A tryptophan on a helix, with a glutamate one turn away and a β-strand running alongside, marked the binding site on this IS110 family transposase from Allobaculum. The sequence used, which may represent a single domain, was: MTIQIQKSVCAGLDVHKNNVYACVCCSVKDPKTNVDVLKLKSKKFRSNHTDLSEMCDWILEMTKKILKSQPHDPIDVYMESTGKYSTPVYNVCEEKKLIPHIVNPKHVRMITGQKTDQKDAAWIAELGINGLLRESYIPERRI

The starting design was a 65-residue minibinder: PPDEEERYIYPFTPEQLKLTEEQIKKLLNGEEVEVDGVRLRFVFFNKKEGKVNLEVLNPEKYGFQ

This is the structural model for those sequences.
């Protein structure tokens, strides 16, 4: 078998001070072409706890809508370290039984190459579902 | 919700696309290219698999109906 980790769903988050942009990326088989296509849904949320909880629920709901009855592993959620702004997002994801990961922004830029200047939640989710992201050392996790 | 966005990204081999040099330059510059009615935008090149991942901007013309 290949060494590539194949996931059917992954989420990427672009965490800012007041907002979080979320993207759910699902790999589904296109019935006409018989290839695996990435279907991405994106939405913006505010950074308060209520809206972050809603964001996690949205990730779960979009996954269910796109994958339907297809079984899947717990959803890996990738975000770049943004200092103190990523910690509350990380914690809410854990509360909602998502699997959050902090990734190094330098590593994301190295994978992206020089042809795209956009670094957003969709891009992070694309890298994650293809097994291209390497988790940096986990910062503190608060319970 | 009206603020949601949906995107479709397909893998292609070089043999599937048969792009001209001009189309390749446009894609690498972030411009749209149209091939046989399919609107394409470059996302990234998967060196491990030798495939290029392109966003299909009009997926109804390529795979989904």

All structures and all changes in binding described here came from computation, not experiment. In the starting model, binder residues Glu5, Arg7 and Ile9 paired through backbone hydrogen bonds with Ser42, Leu40 and Leu38 of the target strand. Binder Arg7 also formed a salt bridge with target Glu126, and binder Val43 and Phe44 lay against the tryptophan, target Trp123. Each mutant was made by substituting binder residues in the baseline, meaning the best design up to that point.

Asp3 to Tyr with Glu6 to Val was predicted to be neutral, and the baseline stood. The loop tyrosine packed against target Tyr21, Ser42 and Lys43 and made a backbone hydrogen bond with Lys44. However, Val6 gave up salt bridges to target Lys39 and Lys41, and binder Glu4 lost its hydrogen bond to target Trp58, so gains and losses may have cancelled.

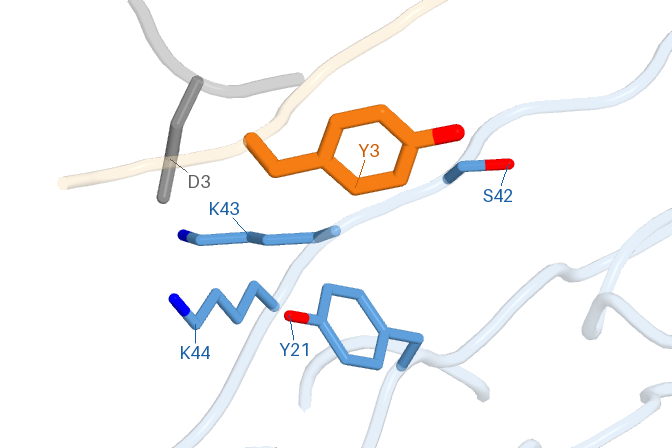
Asp3 to Tyr, with the old side chain in gray, the new one in orange, and target Tyr21, Ser42, Lys43 and Lys44 in blue. Here and below, any dashes link polar atoms that lie close in one sampled model; some don't hold up in repeat predictions, and the text doesn't count them.

Asp3 to Glu with Tyr8 to Arg weakened the modelled interaction and was dropped. No reliable complex emerged. Asp3 had only grazed the target, whereas Tyr8, in the first strand, had rested on target Lys39, where an arginine would plausibly be repelled.

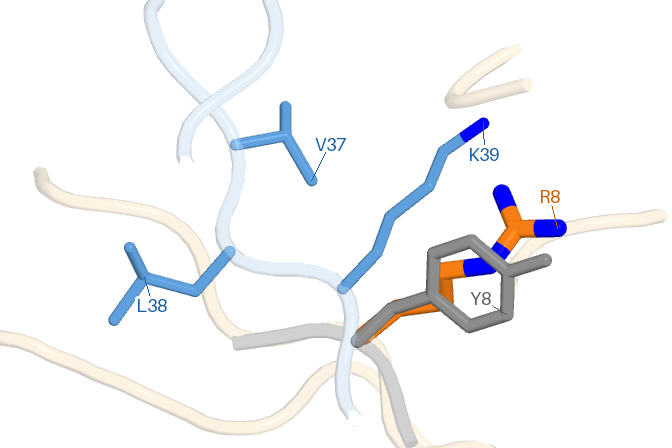
Tyr8 to Arg beside target Val37, Leu38 and Lys39.

Glu5 to Val with Leu28 to Ser was predicted to be beneficial, and this mutant became the baseline. Val5 kept the backbone bond to target Ser42, while helix position 28 lost a marginal contact with target Lys115. These contacts did not explain the gain, although valine generally suits β-strands.

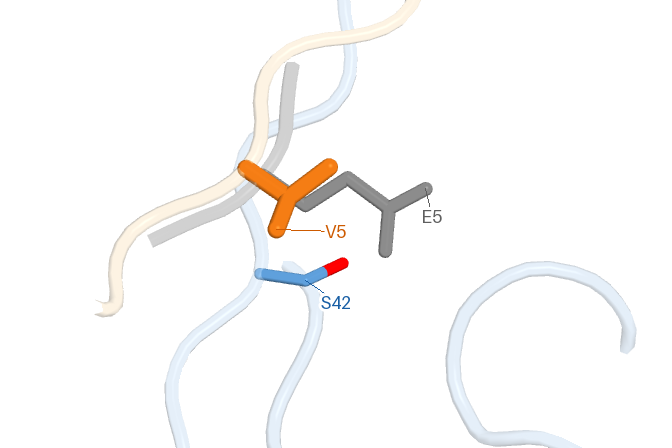
Glu5 to Val opposite target Ser42.

Pro11 to Glu with Phe64 to Met was predicted to be strongly deleterious, leaving the binder's placement uncertain. Phe64 had reached from a loop to target Val28, Asp30, Pro31 and Val37, and Pro11 had brushed target Asp36. An acid next to that aspartate, the loss of aromatic packing, or both could have been responsible.

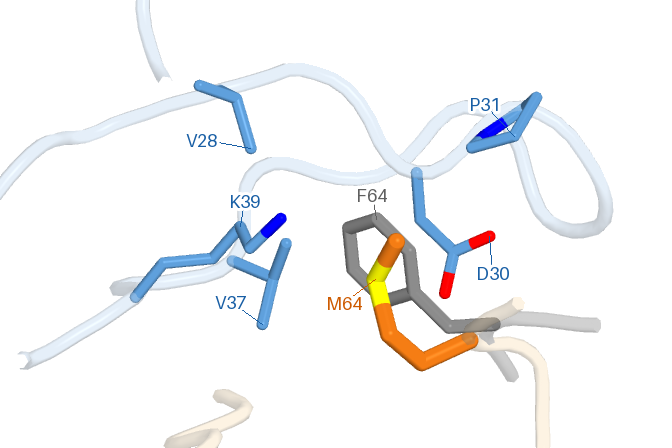
Phe64 to Met among target Val28, Asp30, Pro31 and Val37.

With Glu4 to Arg, Phe42 to His and Phe44 to His, the modelled interaction became much weaker, and no dependable pose was found. Glu4 had paired with target Lys43, a partner unsuited to arginine. In the third strand, Phe42 had made no steady target contact, but Phe44 had covered target Trp123 and Leu132, a nonpolar patch probably less welcoming to histidine.

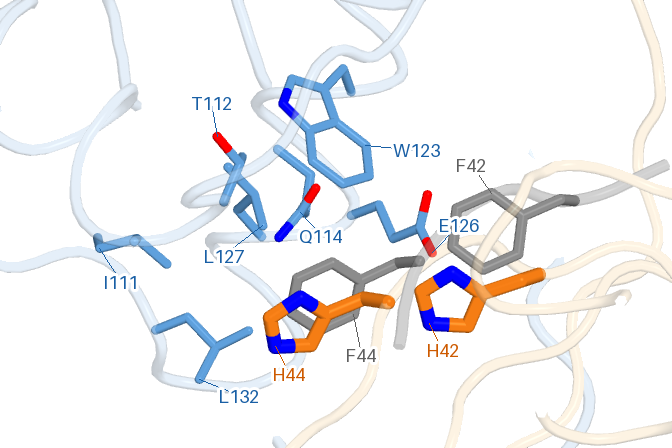
Phe44 to His and Phe42 to His near target Thr112, Trp123, Leu127 and Leu132.

Glu4 to Val, Pro11 to Leu, Val43 to Lys and Lys51 to Arg together strengthened the modelled interaction, and all were carried forward. Val4 traded polar contacts for packing on target Lys41 and Trp58. Leu11, which has the backbone NH that proline lacks, extended the strand pairing to target Asp36 and packed against Asp36 and Leu38. Binder Lys43 exchanged the valine's contact with target Trp123 for a salt bridge to Glu126, and Arg51, in the fourth strand, gained one to target Asp36. The binder also shifted, bringing its Phe12 onto target Val35 and its Phe44 and Asn46 to target Asn130, while its Phe64 left target Asp30 and Pro31. No single substitution could be credited.

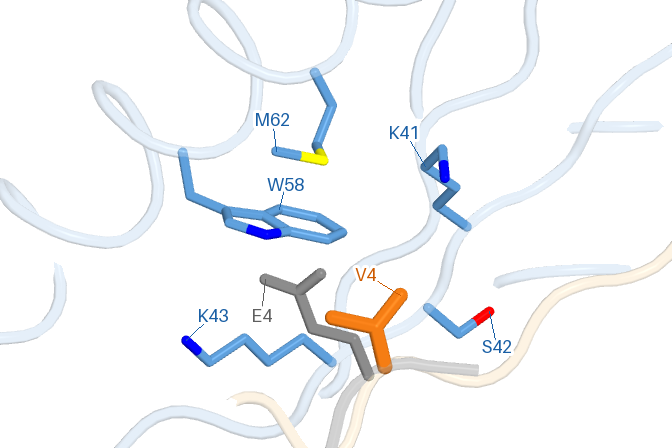
Glu4 to Val with target Lys41, Lys43 and Trp58.

Tyr10 to Met with Glu49 to Ser was predicted to be helpful and gave the next baseline. Met10 retained the tyrosine's contact with target Val35 but not Val37, and loop position 49 lost a faint contact with target Asn130. Binder Asn46 moved its packing from target Asn130 to Leu132. These small changes offered no clear explanation.

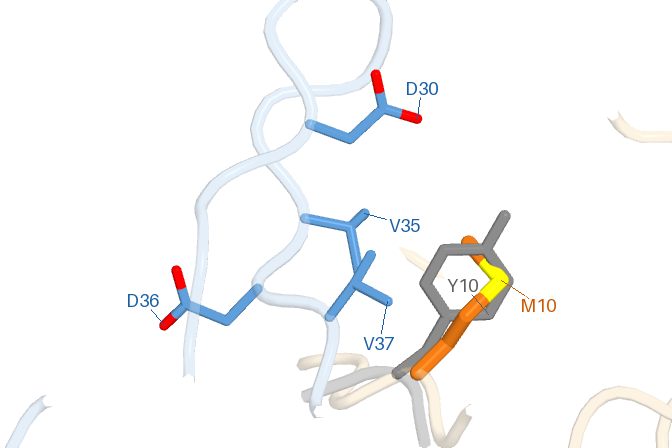
Tyr10 to Met alongside target Asp30, Val35 and Val37.

Ile9 to Glu, Phe42 to Met, Phe44 to Tyr and Lys48 to Glu were jointly predicted to be very harmful, and the complex could not be modelled with confidence. Ile9 had sat against target Leu38, Leu40 and Glu126, where a glutamate would face two nonpolar side chains and a like charge. Phe44 and Lys48 had both touched target Leu132, so that patch may have suffered too.

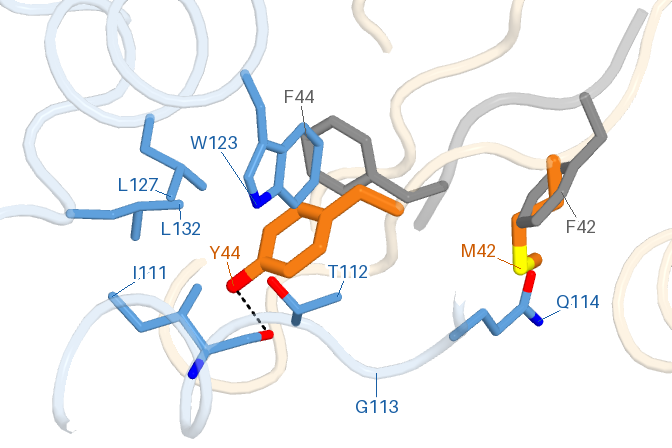
Phe44 to Tyr and Phe42 to Met near target Thr112, Gln114, Trp123 and Leu132.

Val5 to Leu with Ile9 to Ala greatly weakened the modelled interaction, again without a trustworthy pose. Val5 had engaged the target through its backbone, so the likelier cause was that alanine was too short to replace Ile9 against target Leu38 and Leu40.

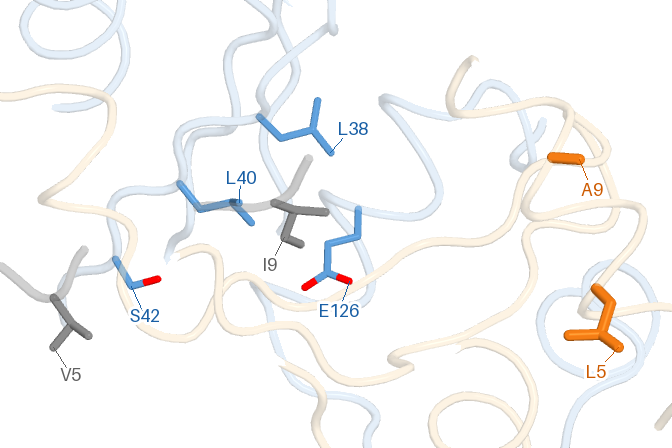
Ile9 to Ala and Val5 to Leu, overlaid on the earlier design's pose, with target Leu38, Leu40, Ser42 and Glu126.

Pro1 to Gly, Glu32 to Ser and Phe64 to Leu were predicted to be beneficial as a set and entered the baseline. Loop positions 1 and 32 had no persistent target contact before or after, and Leu64 lay on target Val37 as the phenylalanine had. The source of the gain was not evident from the contacts.

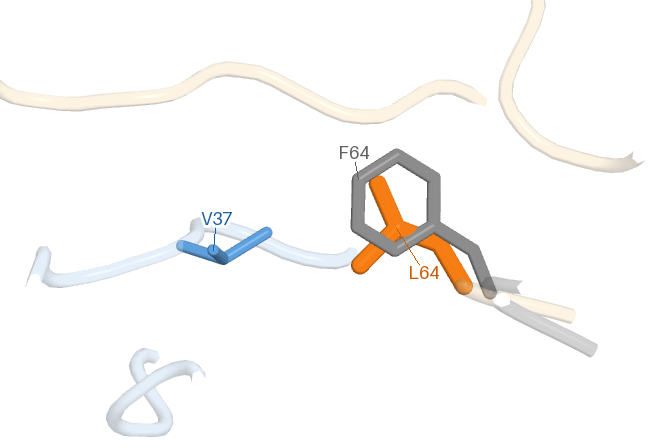
Phe64 to Leu next to target Val37.

Arg7 to Met, Tyr8 to Arg, Leu11 to Ile and Leu64 to Arg made the modelled interaction far weaker. The strand pairing survived, and Met7 packed on target Leu40, but its salt bridge to target Glu126 was gone. Arg8 put a positive charge near target Lys39, Ile11 no longer packed on target Asp36, and Arg64 let go of target Val37. Any of these may have contributed.

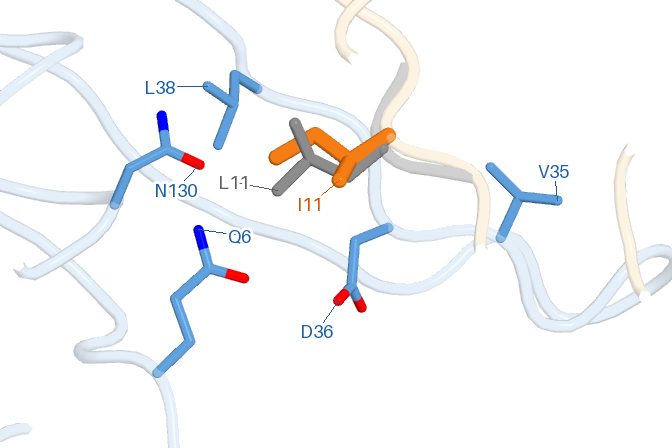
Leu11 to Ile with target Val35, Asp36 and Leu38.

The mutant combining Val4 to Ala, Met10 to Trp, Gln16 to Val and Arg51 to Thr was predicted to be strongly deleterious and could not be placed reliably. Valine cannot reproduce the side-chain hydrogen bonding of Gln16, which had reached the backbone of target Asn34, nor can threonine form a salt bridge with target Asp36. Less bulk against target Trp58, and more against Val35, may have added to the cost.

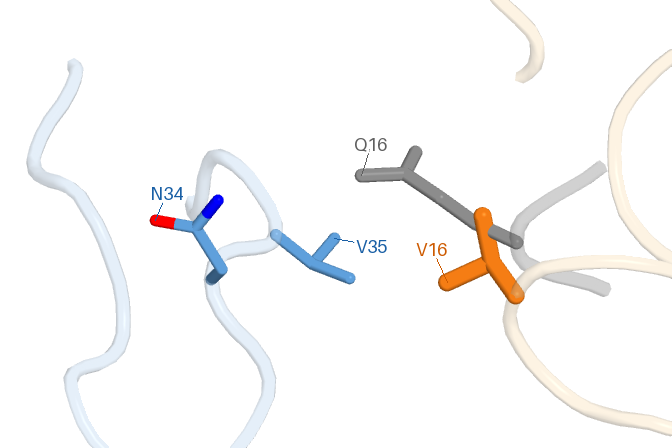
Gln16 to Val, superimposed on the earlier design's pose, with target Asn34 and Val35.

Val5 to Phe, Arg7 to Ile, Phe12 to Tyr and Arg51 to Lys were together predicted to be harmful. Tyr12 and Lys51 preserved the contacts with target Val35 and Asp36, and Phe5 and Ile7 added packing on target Ser42 and Leu40. Losing the salt bridge from Arg7 to target Glu126 may have outweighed these additions.

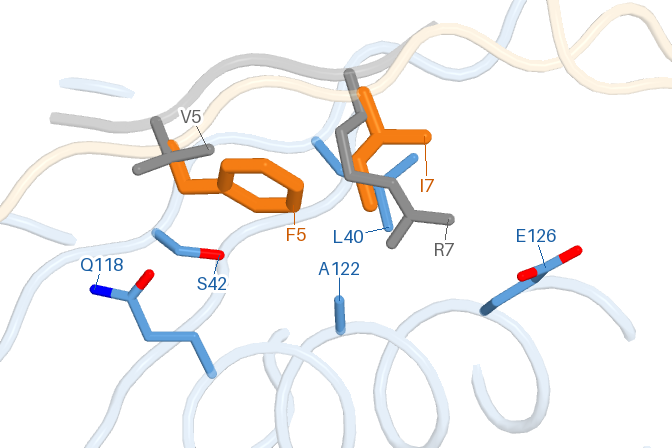
Arg7 to Ile and Val5 to Phe facing target Leu40, Ser42, Ala122 and Glu126.

Met10 to Phe, Phe44 to Met, Asn46 to Asp and Leu64 to Phe left the modelled interaction about the same and were not adopted. Phe10 reached target Asp30 and Val37 as well as Val35, and Phe64 stayed on target Val37. Met44 still covered target Trp123 but not Thr112 or Leu132, and Asp46 lost the hydrogen bonds to target Asn130. Broader packing at position 10 perhaps offset the losses.

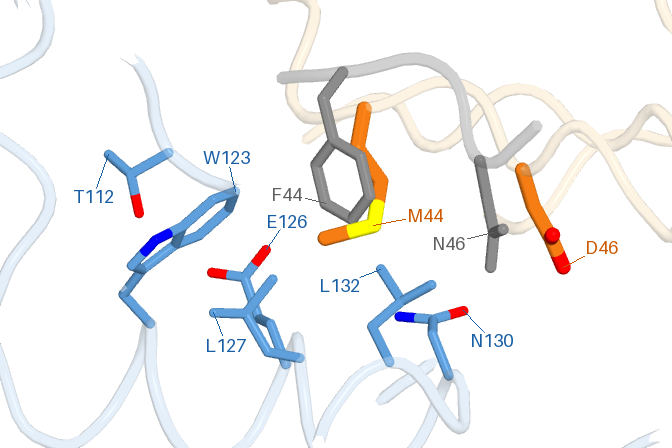
Phe44 to Met and Asn46 to Asp with target Trp123, Glu126, Asn130 and Leu132.

After Arg51 to Lys, Asn53 to Thr and Leu64 to Ala, the modelled interaction was much weaker. Lys51 still paired with target Asp36, which pointed toward the other substitutions: Thr53, in the fourth strand, lost the hydrogen bond to target Asn130, and Ala64 fell short of target Val37. Binder Arg7 also lost its salt bridge to target Glu126, and binder Phe44 and Asn46 each lost a contact with target Asn130.

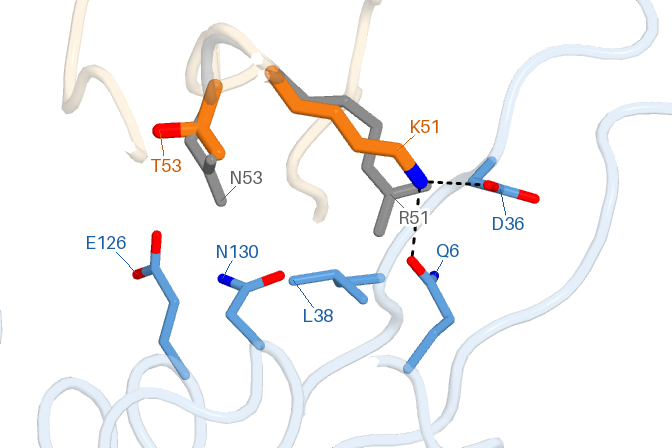
Arg51 to Lys and Asn53 to Thr near target Asp36, Leu38, Glu126 and Asn130.

Phe12 to Glu with Gln16 to Val was predicted to be highly deleterious, with no convincing complex. Phe12 had rested on target Val35, and a glutamate there would be a poor match for both that valine and the nearby target aspartates. Loss of the hydrogen bond from Gln16 to target Asn34 could also have mattered.

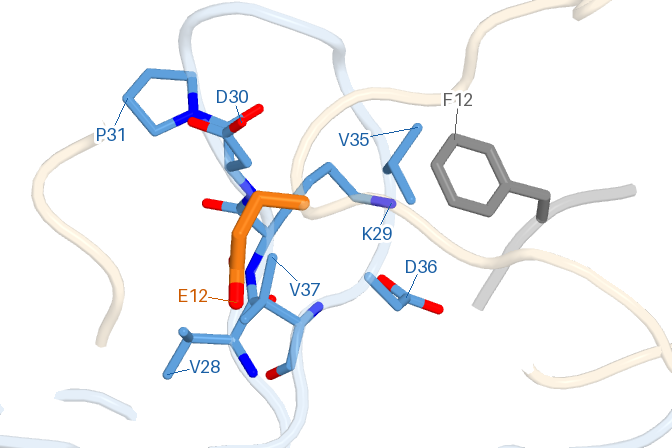
Phe12 to Glu, laid over the earlier design's pose, with target Asp30, Val35, Asp36 and Val37.

Leu19 to Ile, Ser28 to Leu and Asn29 to Asp were predicted to be harmless but brought no gain, so the baseline was retained. Consistent with this, none of these loop and helix positions made lasting contact with the target in either form.

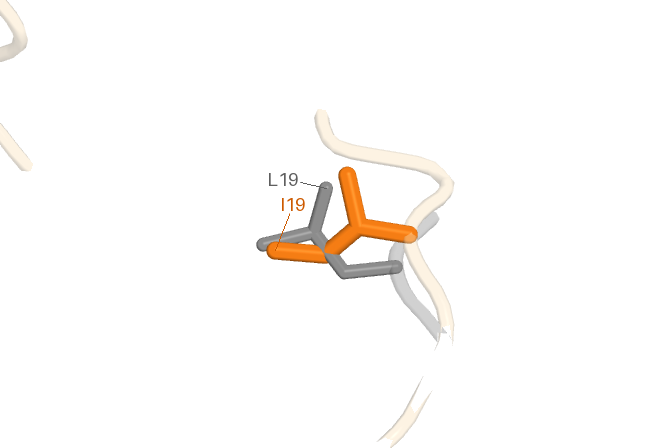
Leu19 to Ile, with no target residue near enough to be drawn.

Glu6 to Tyr, Ile9 to Leu and Leu64 to Arg sharply weakened the modelled interaction. Tyr6 replaced the salt bridge to target Lys41 with packing, Leu9 kept target Leu38 and Glu126 but lost Leu40, and Arg64 again left target Val37. Binder Phe44 also slipped off target Leu132. Side-chain shape at position 9 may therefore matter, although its effect was not isolated.

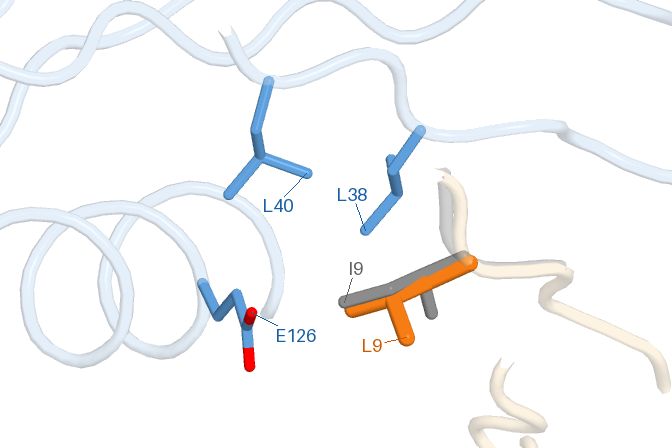
Ile9 to Leu against target Leu38, Leu40 and Glu126.

The best design overall was the baseline established by Pro1 to Gly, Glu32 to Ser and Phe64 to Leu, which also carried Val4, Val5, Met10, Leu11, Ser28, Lys43, Ser49 and Arg51 from earlier mutants. Its interface was modelled with confidence, and its predicted interaction was far stronger than that of the starting design. Its sequence was: GPDVVERYIMLFTPEQLKLTEEQIKKLSNGESVEVDGVRLRFKFFNKKSGRVNLEVLNPEKYGLQ

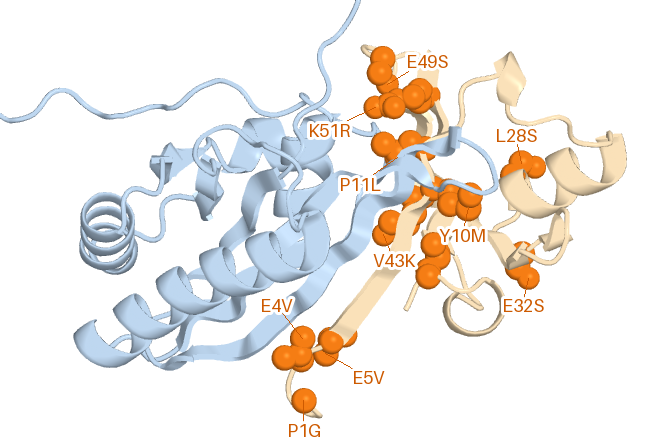
The final complex, with the target in pale blue, the binder in pale orange, and side chains that differ from the start as orange spheres.

Because substitutions always came in groups, the preferences of individual positions remained inferences. The predictions favored a binder strand paired with target Ser42, Leu40, Leu38 and Asp36 through the backbone of positions 5, 7, 9 and 11, with leucine rather than proline at 11. Around it they favored nonpolar packing: Ile9 on target Leu38 and Leu40, Val4 on target Trp58, Tyr8 on target Lys39, Met10 and Phe12 on target Val35, Leu64 on target Val37, and Phe44, or possibly methionine, on target Trp123. The favored polar partners were Arg7 and Lys43 for target Glu126, Arg51 for target Asp36, Asp3 and Glu6 for target Lys43 and Lys41, Gln16 for the backbone of target Asn34, and Asn46 and Asn53 for target Asn130. The predictions disfavored mutants that replaced Ile9 or Arg7, put arginine at 8 or an acid at 11 or 12, placed a more polar ring at 44, or left position 64 charged or too small to reach target Val37.